A tryptophan on a helix, with an acidic stretch of that helix beside it and a proline-containing loop nearby, marked the binding site on this target, a nuclear transport factor 2 family protein from Oligoflexus. The binder was a nanobody. All structures were modeled, so every effect on binding is a prediction.

Target sequence: MSKTPKEIWEIQHNLVLNFDVDQHAELFAEDGVWEFPRAPQGSKVKLEGRDAIREWVIENAKSSQEAGHRVLGYEEIVIHETSDPSVIVVEFDLHGEVTHTGERFRRSYVQVLRVRDGKIVSLRDYFN

Starting nanobody: EVQLVESGGGLVQAGGSLRLSCVASGITGNIFFMAWYRQPPGNERDWVATIMSSRTEYADSVKGRFTVSRDNAKNTLYLQMNSLEPEDTATYYCWDFWDDIWGQGTLVTVSS

This is the structural model for those sequences.
Amino acid sequence: MSKTPKEIWEIQHNLVLNFDVDQHAELFAEDGVWEFPRAPQGSKVKLEGRDAIREWVIENAKSSQEAGHRVLGYEEIVIHETSDPSVIVVEFDLHGEVTHTGERFRRSYVQVLRVRDGKIVSLRDYFN
Amino acid sequence: EVQLVESGGGLVQAGGSLRLSCVASGITGNIFFMAWYRQPPGNERDWVATIMSSRTEYADSVKGRFTVSRDNAKNTLYLQMNSLEPEDTATYYCWDFWDDIWGQGTLVTVSS
């Protein structure tokens, strides 16, 4: 029985916490797409396909480690099921820390996640 | 606090080249998800180019003429602008996607 979109969301974010870049990338379908629609007007930013997503996940994890950015956890999680059982909308806050200064930061997210056969086929990532 | 400072703008004749810089400060890591925008006089801010890790994307109007790059050691994003046209006249801004912050802008004027 394939994992639900909620289960996939939880797995993905646990993989982020553990810097498990290979398993994170494998969570996406081979033709999966990760988009960032909040980019200012006209931006053409999206990652098409697991290979592009893998490169980005690796680079993002490396950059975060070099910056000393540590994700402490996720809070204020609200999961909205939709009329399409393959699609959920998740609101949450990421709480993090800059390890060498102790400075805390918070980033608010809304994600629209579509899952097919236990893999992410579409992630629309809104954050601020 | 994260700040972005653009520089390198100026007056250039059509067909000329300029290289803009965007220096990030207050960031404790690499600049890997950033963009260039421009605001022509009297108009809205238009997207120019994005760099996202190793990937780059360009607005159709600048493809083949503009190149974005970065120097992580200097926390600096660059925009190399070649074959400039009067329509490229604008204030150019860099933007940091993660922190949602803008620089103050640098003015580019292309004369015919």

Numbering is sequential along each chain and follows no antibody scheme. Initially, the binder's CDR1, CDR2 and CDR3 loops all touched that tryptophan, Trp56, while its framework lay against the target loop from Pro40 to Lys44.

## Variant 1: Thr50→Gln

This CDR2 substitution was predicted to bind better than the start and became the running best. Threonine had only grazed target Ser43 and Val45, whereas glutamine lay against target Lys44 and hydrogen-bonded to its backbone. The longer amide probably supplied the necessary reach. Elsewhere, binder Arg55 gained a salt bridge to target Glu55, while binder Arg70 lost its bridge to target Glu59.

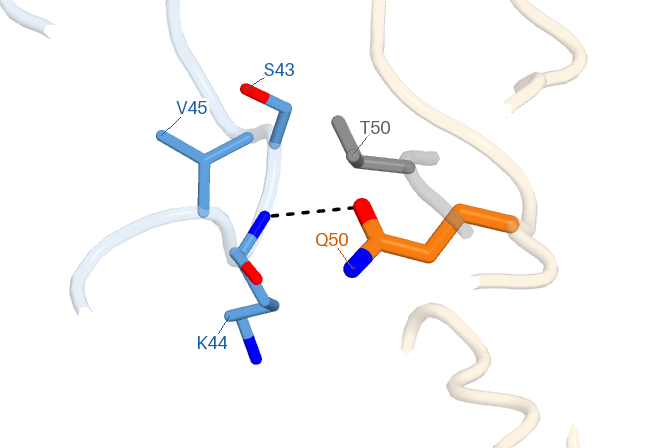
Thr50→Gln, with the old side chain gray, the new one orange, and target Ser43, Lys44 and Val45 blue. Each close-up shows one of several predicted models, with close polar atoms joined by dashes; the description keeps to bonds found in a majority of the models.

## Variant 2: Phe33→Ile

Computed binding went down with isoleucine at this CDR1 position. Both side chains touched target Val45, and the binder even gained polar contacts elsewhere, so the contacts did not explain the loss.

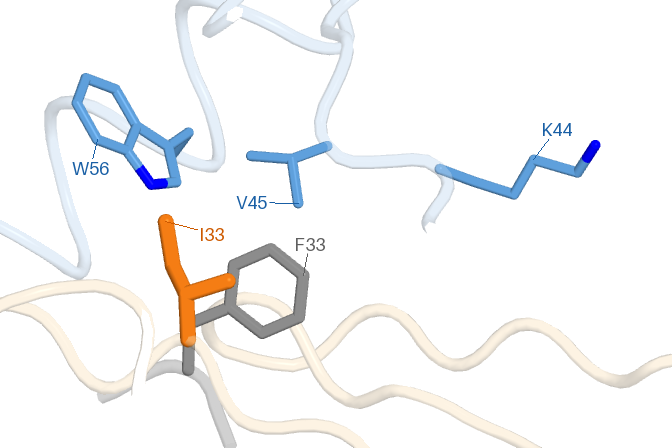
Phe33→Ile beside target Lys44, Val45 and Trp56.

## Variant 3: Ser53→His

Histidine in CDR2 was expected to enhance affinity and was carried forward. Serine had met only Glu59 on the target helix. The larger ring also reached target Asn60 and Ser63, hydrogen-bonding to the latter. Its ability to pack and bond at once plausibly suited this polar surface, although binder Phe32 lost some of its own helix contacts.

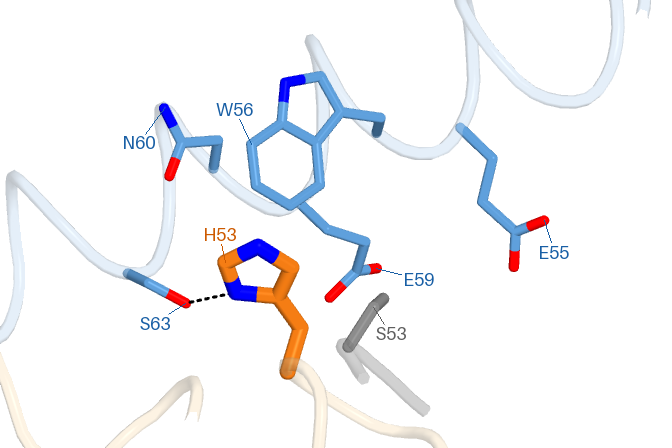
Ser53→His with target Glu55, Trp56, Glu59, Asn60 and Ser63.

## Variant 4: Phe32→Asn

This CDR1 substitution left predicted binding about the same and was not kept. Phenylalanine had rested against target Ser63 and Glu66. Asparagine gave up Glu66 but hydrogen-bonded to Ser63, perhaps an even trade.

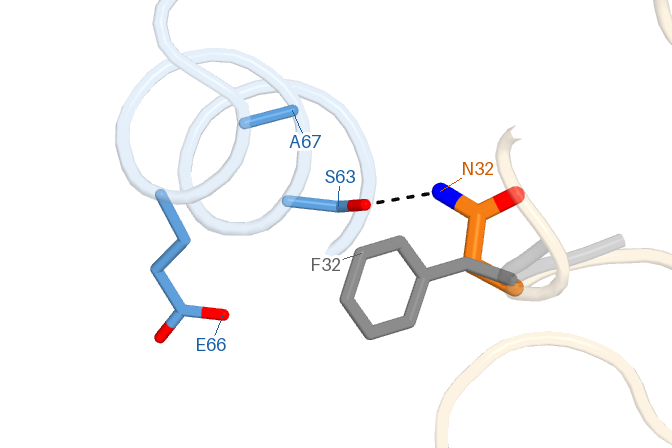
Phe32→Asn near target Ser63, Glu66 and Ala67.

## Variant 5: Met52→Ile

Predicted affinity hardly moved with isoleucine in CDR2, so methionine stayed. Either hydrophobic side chain could lie against target Trp56, which may explain the tolerance. Nearby, binder His53 switched its hydrogen bond from target Ser63 to Glu59.

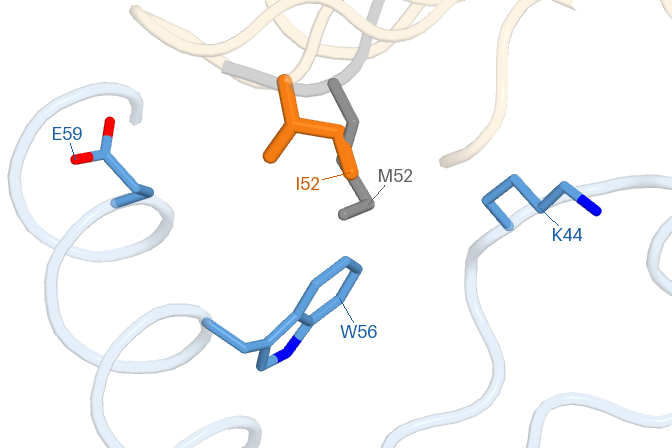
Met52→Ile with target Lys44, Trp56 and Glu59.

## Variant 6: Phe32→Pro

Proline was predicted to bind about as well as the running best, which stood. It kept contact with target Ser63 and lost Glu66, suggesting that the aromatic ring's extra reach mattered little.

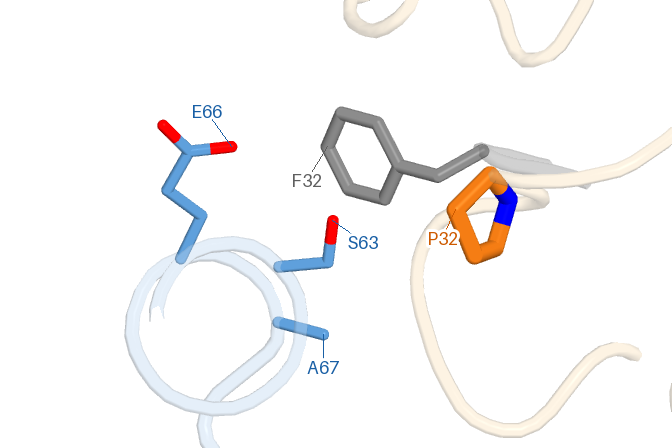
Phe32→Pro beside target Ser63, Glu66 and Ala67.

## Variant 7: Phe32→Thr

Computed binding was essentially unchanged, and threonine was not adopted. It merely brushed target Ser63, again implying that phenylalanine's packing on the helix was dispensable.

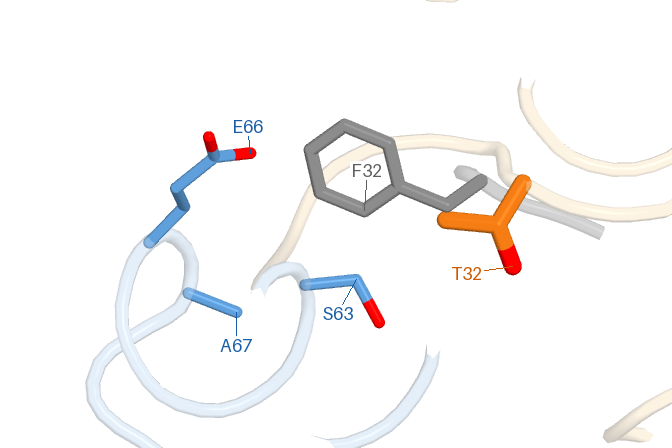
Phe32→Thr with target Ser63, Glu66 and Ala67.

## Variant 8: Arg55→Tyr

This CDR2 substitution brought a large predicted loss. Arginine had lain against target Glu55 and formed a salt bridge with it, while tyrosine found no lasting partner. A neutral ring probably could not replace a flexible, positively charged side chain facing the acidic helix.

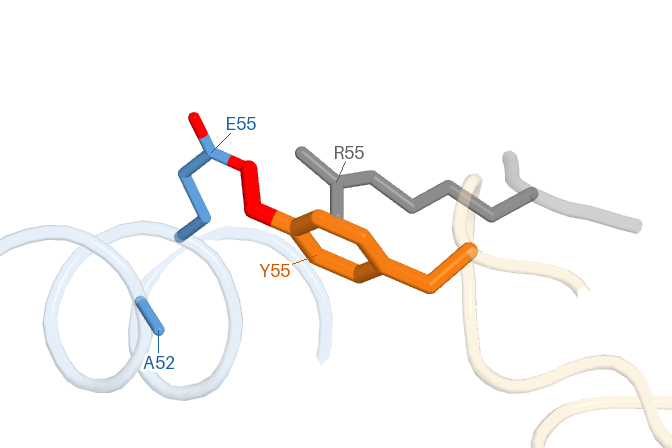
Arg55→Tyr near target Ala52 and Glu55.

## Variant 9: Gln50→Tyr

With tyrosine here, the nanobody was predicted to bind far more weakly. The ring touched target Val45 but gave up glutamine's hydrogen bond to the target's Lys44 backbone. Binder Tyr37 also lost its bonds to the backbone of target Gln41 and Ser43, and binder Arg55 lost its salt bridge. The added bulk may have disturbed how the surrounding surfaces met.

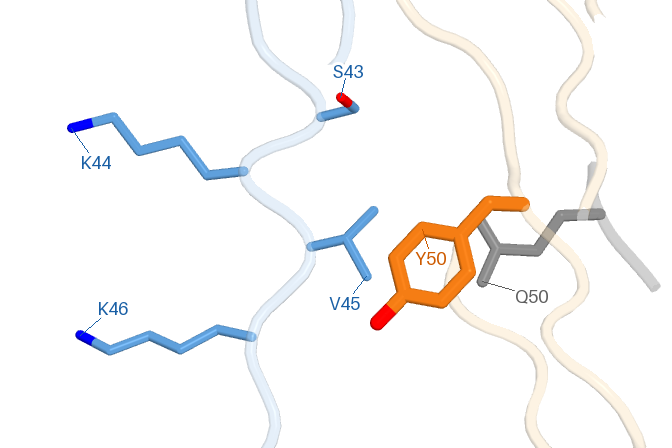
Gln50→Tyr with target Ser43, Lys44, Val45 and Lys46.

## Variant 10: Trp95→Ile

Isoleucine at this CDR3 position was expected to reduce affinity. Tryptophan had covered target Ala39 and Pro40, but isoleucine made no consistent contact. The binder shifted on the target, and its Tyr37 lost hydrogen bonds to the same loop. Aromatic faces pack well against proline, so the broad ring probably helped to position the nanobody.

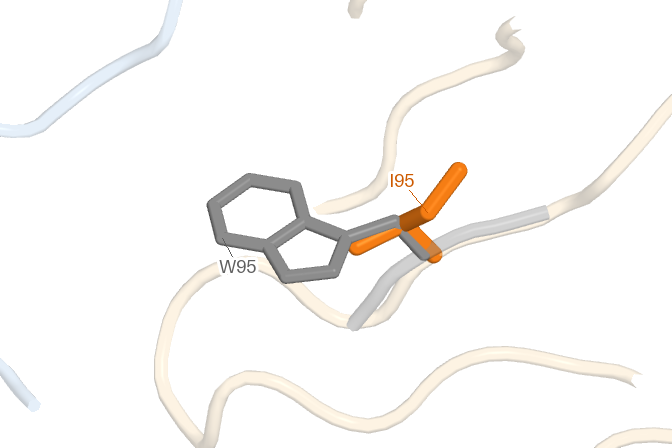
Trp95→Ile, with the old binder overlaid on the new pose and no target residue near enough to draw.

## Variant 11: Trp98→Val

Computed binding fell sharply with this CDR3 substitution. Tryptophan had spanned target Trp56, Arg107 and Phe127, whereas valine reached only Arg107. The short side chain was apparently unable to bridge the aromatic surface between helix and strands.

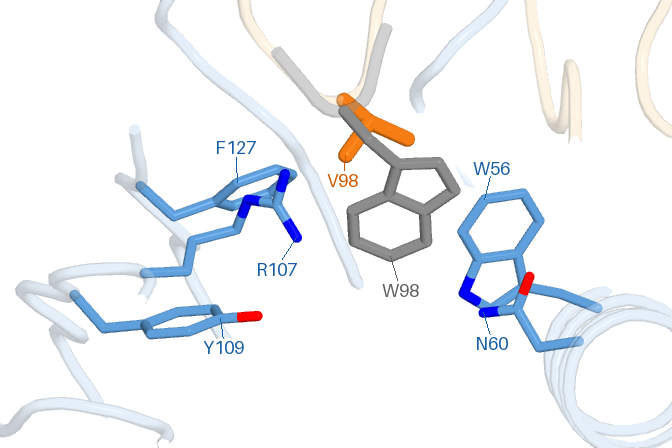
Trp98→Val among target Trp56, Asn60, Arg107, Tyr109 and Phe127.

## Variant 12: Ser54→Thr

Threonine in CDR2 made no appreciable difference to predicted binding, and serine remained. Both only skimmed target Glu59, so the added methyl group seemed to find nothing useful.

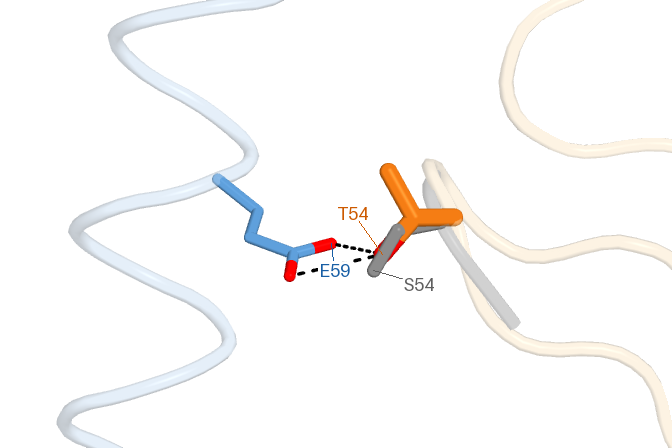
Ser54→Thr beside target Glu59.

## Variant 13: Trp98→Ile

This variant was predicted to bind much worse. Isoleucine retained target Arg107 and, unlike valine, Phe127, but still missed target Trp56. Together, the two substitutions suggested that hydrophobicity alone was insufficient and that the indole's size and flat shape mattered.

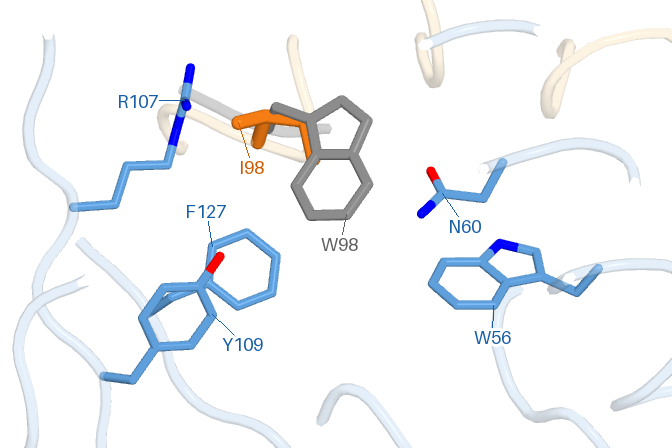
Trp98→Ile among target Trp56, Asn60, Arg107, Tyr109 and Phe127.

## Variant 14: Phe33→Asn

Asparagine gave a predicted gain and joined Gln50 and His53 in the running best. Phenylalanine had packed against target Val45 and Trp56, yet asparagine only grazed Trp56. Binder Asp99 gained a salt bridge to target Arg107, but that bridge had also appeared with Phe33→Ile, a predicted loss. A small polar residue may have fitted more comfortably than either hydrophobic one, though the contacts left the cause unclear.

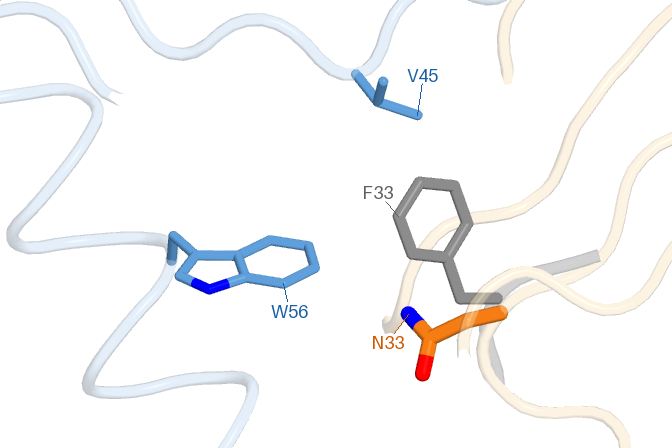
Phe33→Asn with target Val45 and Trp56.

## Variant 15: His53→Pro

Proline was expected to reduce affinity relative to the new running best. Histidine had touched target Trp56, Glu59, Asn60 and Ser63, with a hydrogen bond to Ser63, and proline kept only Glu59. Neighboring binder Ser54 also lost a hydrogen bond to that glutamate. Reduced coverage of the helix was a likely cause.

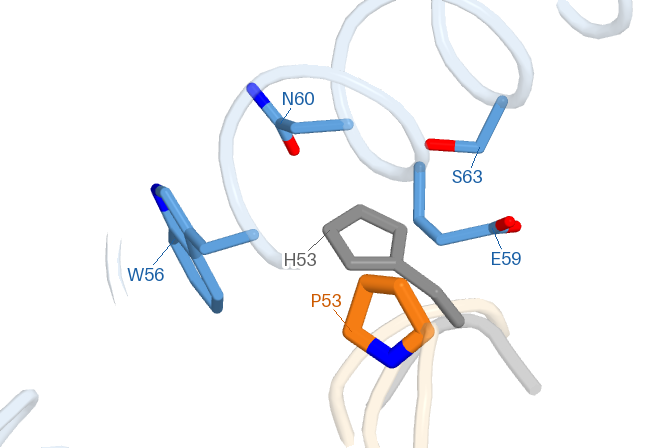
His53→Pro beside target Trp56, Glu59, Asn60 and Ser63.

## Variant 16: Phe97→Trp

Enlarging this CDR3 ring produced a large predicted loss. Phenylalanine had nestled among target Phe36, Val45, Trp56 and Phe127. Despite its size, tryptophan lost Trp56 while keeping the others. This hydrophobic pocket may have been too closely matched to phenylalanine to seat a larger ring well.

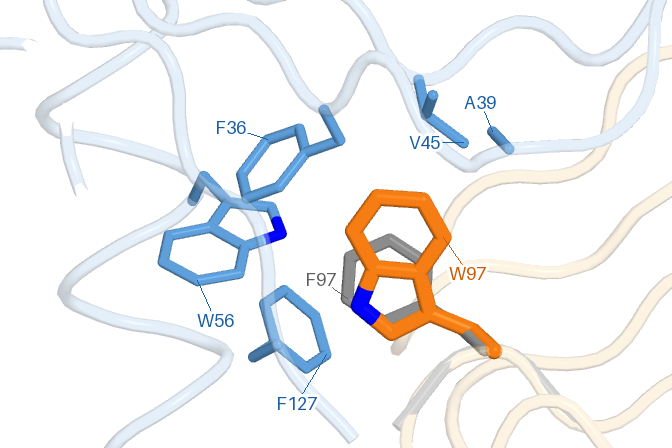
Phe97→Trp among target Phe36, Ala39, Val45, Trp56 and Phe127.

## Variant 17: Phe32→Tyr

Predicted binding stayed about level, so phenylalanine was retained. Tyrosine still touched target Ser63 and Ala67 and replaced packing against target Glu66 with a hydrogen bond. Such a bond can add little when water competes for the same groups.

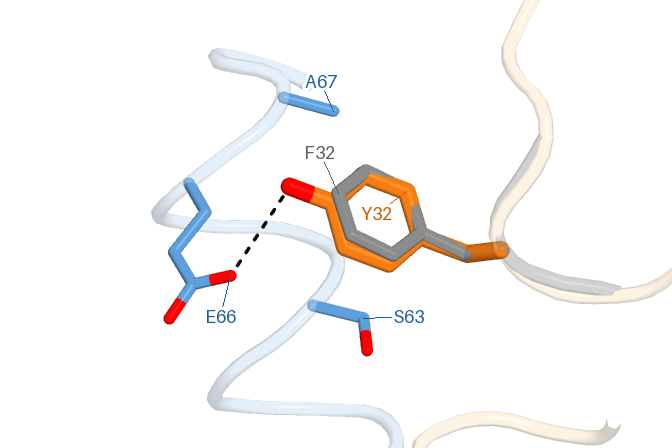
Phe32→Tyr near target Ser63, Glu66 and Ala67.

## Variant 18: His53→Ala

The alanine variant was predicted to bind more weakly. Like proline, it touched only target Glu59 and lacked the hydrogen bond to target Ser63. Because alanine does not constrain the backbone as proline does, the shared result pointed to the missing histidine ring.

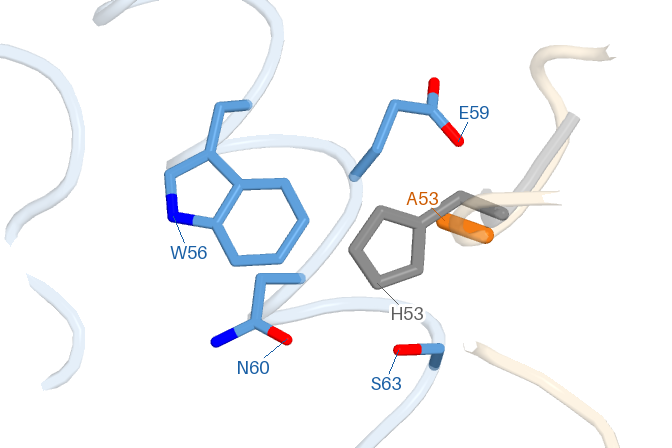
His53→Ala with target Trp56, Glu59, Asn60 and Ser63.

## Variant 19: Asp100→Tyr

Computed binding went down with tyrosine at this CDR3 position. Aspartate had scarcely met target Arg38, while tyrosine lay against target Arg38, Ala39 and Phe127. However, binder Asp99 lost its salt bridge to target Arg107. That loss, or the removal of negative charge near the target's arginines, may have outweighed the new packing.

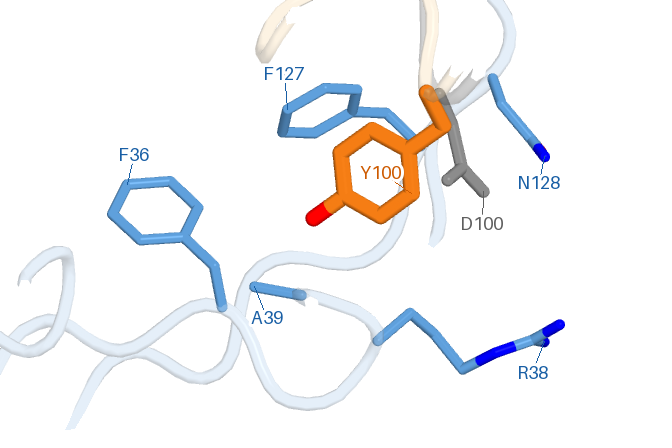
Asp100→Tyr with target Phe36, Arg38, Ala39, Phe127 and Asn128.

## The final design

The best design overall was variant 14, which combined Thr50→Gln, Ser53→His and Phe33→Asn and was predicted to bind far more tightly than the start. Its interface was modeled with confidence.

Final nanobody: EVQLVESGGGLVQAGGSLRLSCVASGITGNIFNMAWYRQPPGNERDWVAQIMHSRTEYADSVKGRFTVSRDNAKNTLYLQMNSLEPEDTATYYCWDFWDDIWGQGTLVTVSS

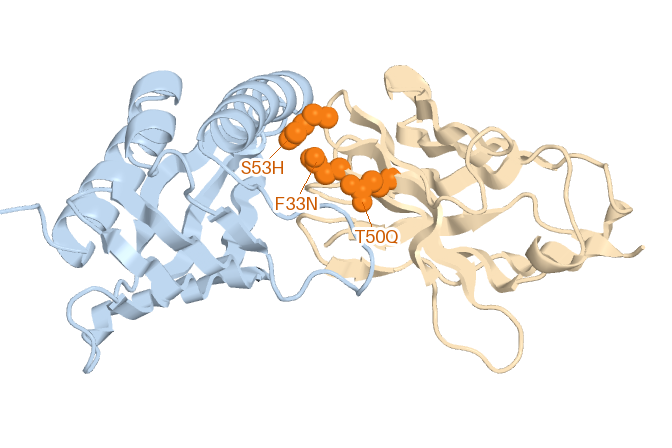
The final complex, with the target pale blue, the binder pale orange, and the substituted Asn33, Gln50 and His53 side chains as orange spheres.

## What the target wanted

The predictions favored an aromatic core in the binder's CDR3: Trp95 against target Ala39 and Pro40, Phe97 in the hydrophobic pocket, and Trp98 spanning target Trp56, Arg107 and Phe127. Around it, they favored polar side chains with enough reach. Binder Gln50, along with Tyr37 (never varied), bonded to the target loop's backbone, while binder His53 covered the helix and binder Arg55 paired with target Glu55. Asparagine did best of the residues tried at binder position 33. Position 32 tolerated diverse side chains, and positions 52 and 54 accepted conservative changes.

On the binder, the predictions argued against smaller aliphatic residues at 95 or 98, tryptophan at 97, isoleucine at 33, short side chains at 53, and tyrosine at 50, 55 or 100. They favored matching shape, charge and hydrogen bonding at each position over simply adding bulk.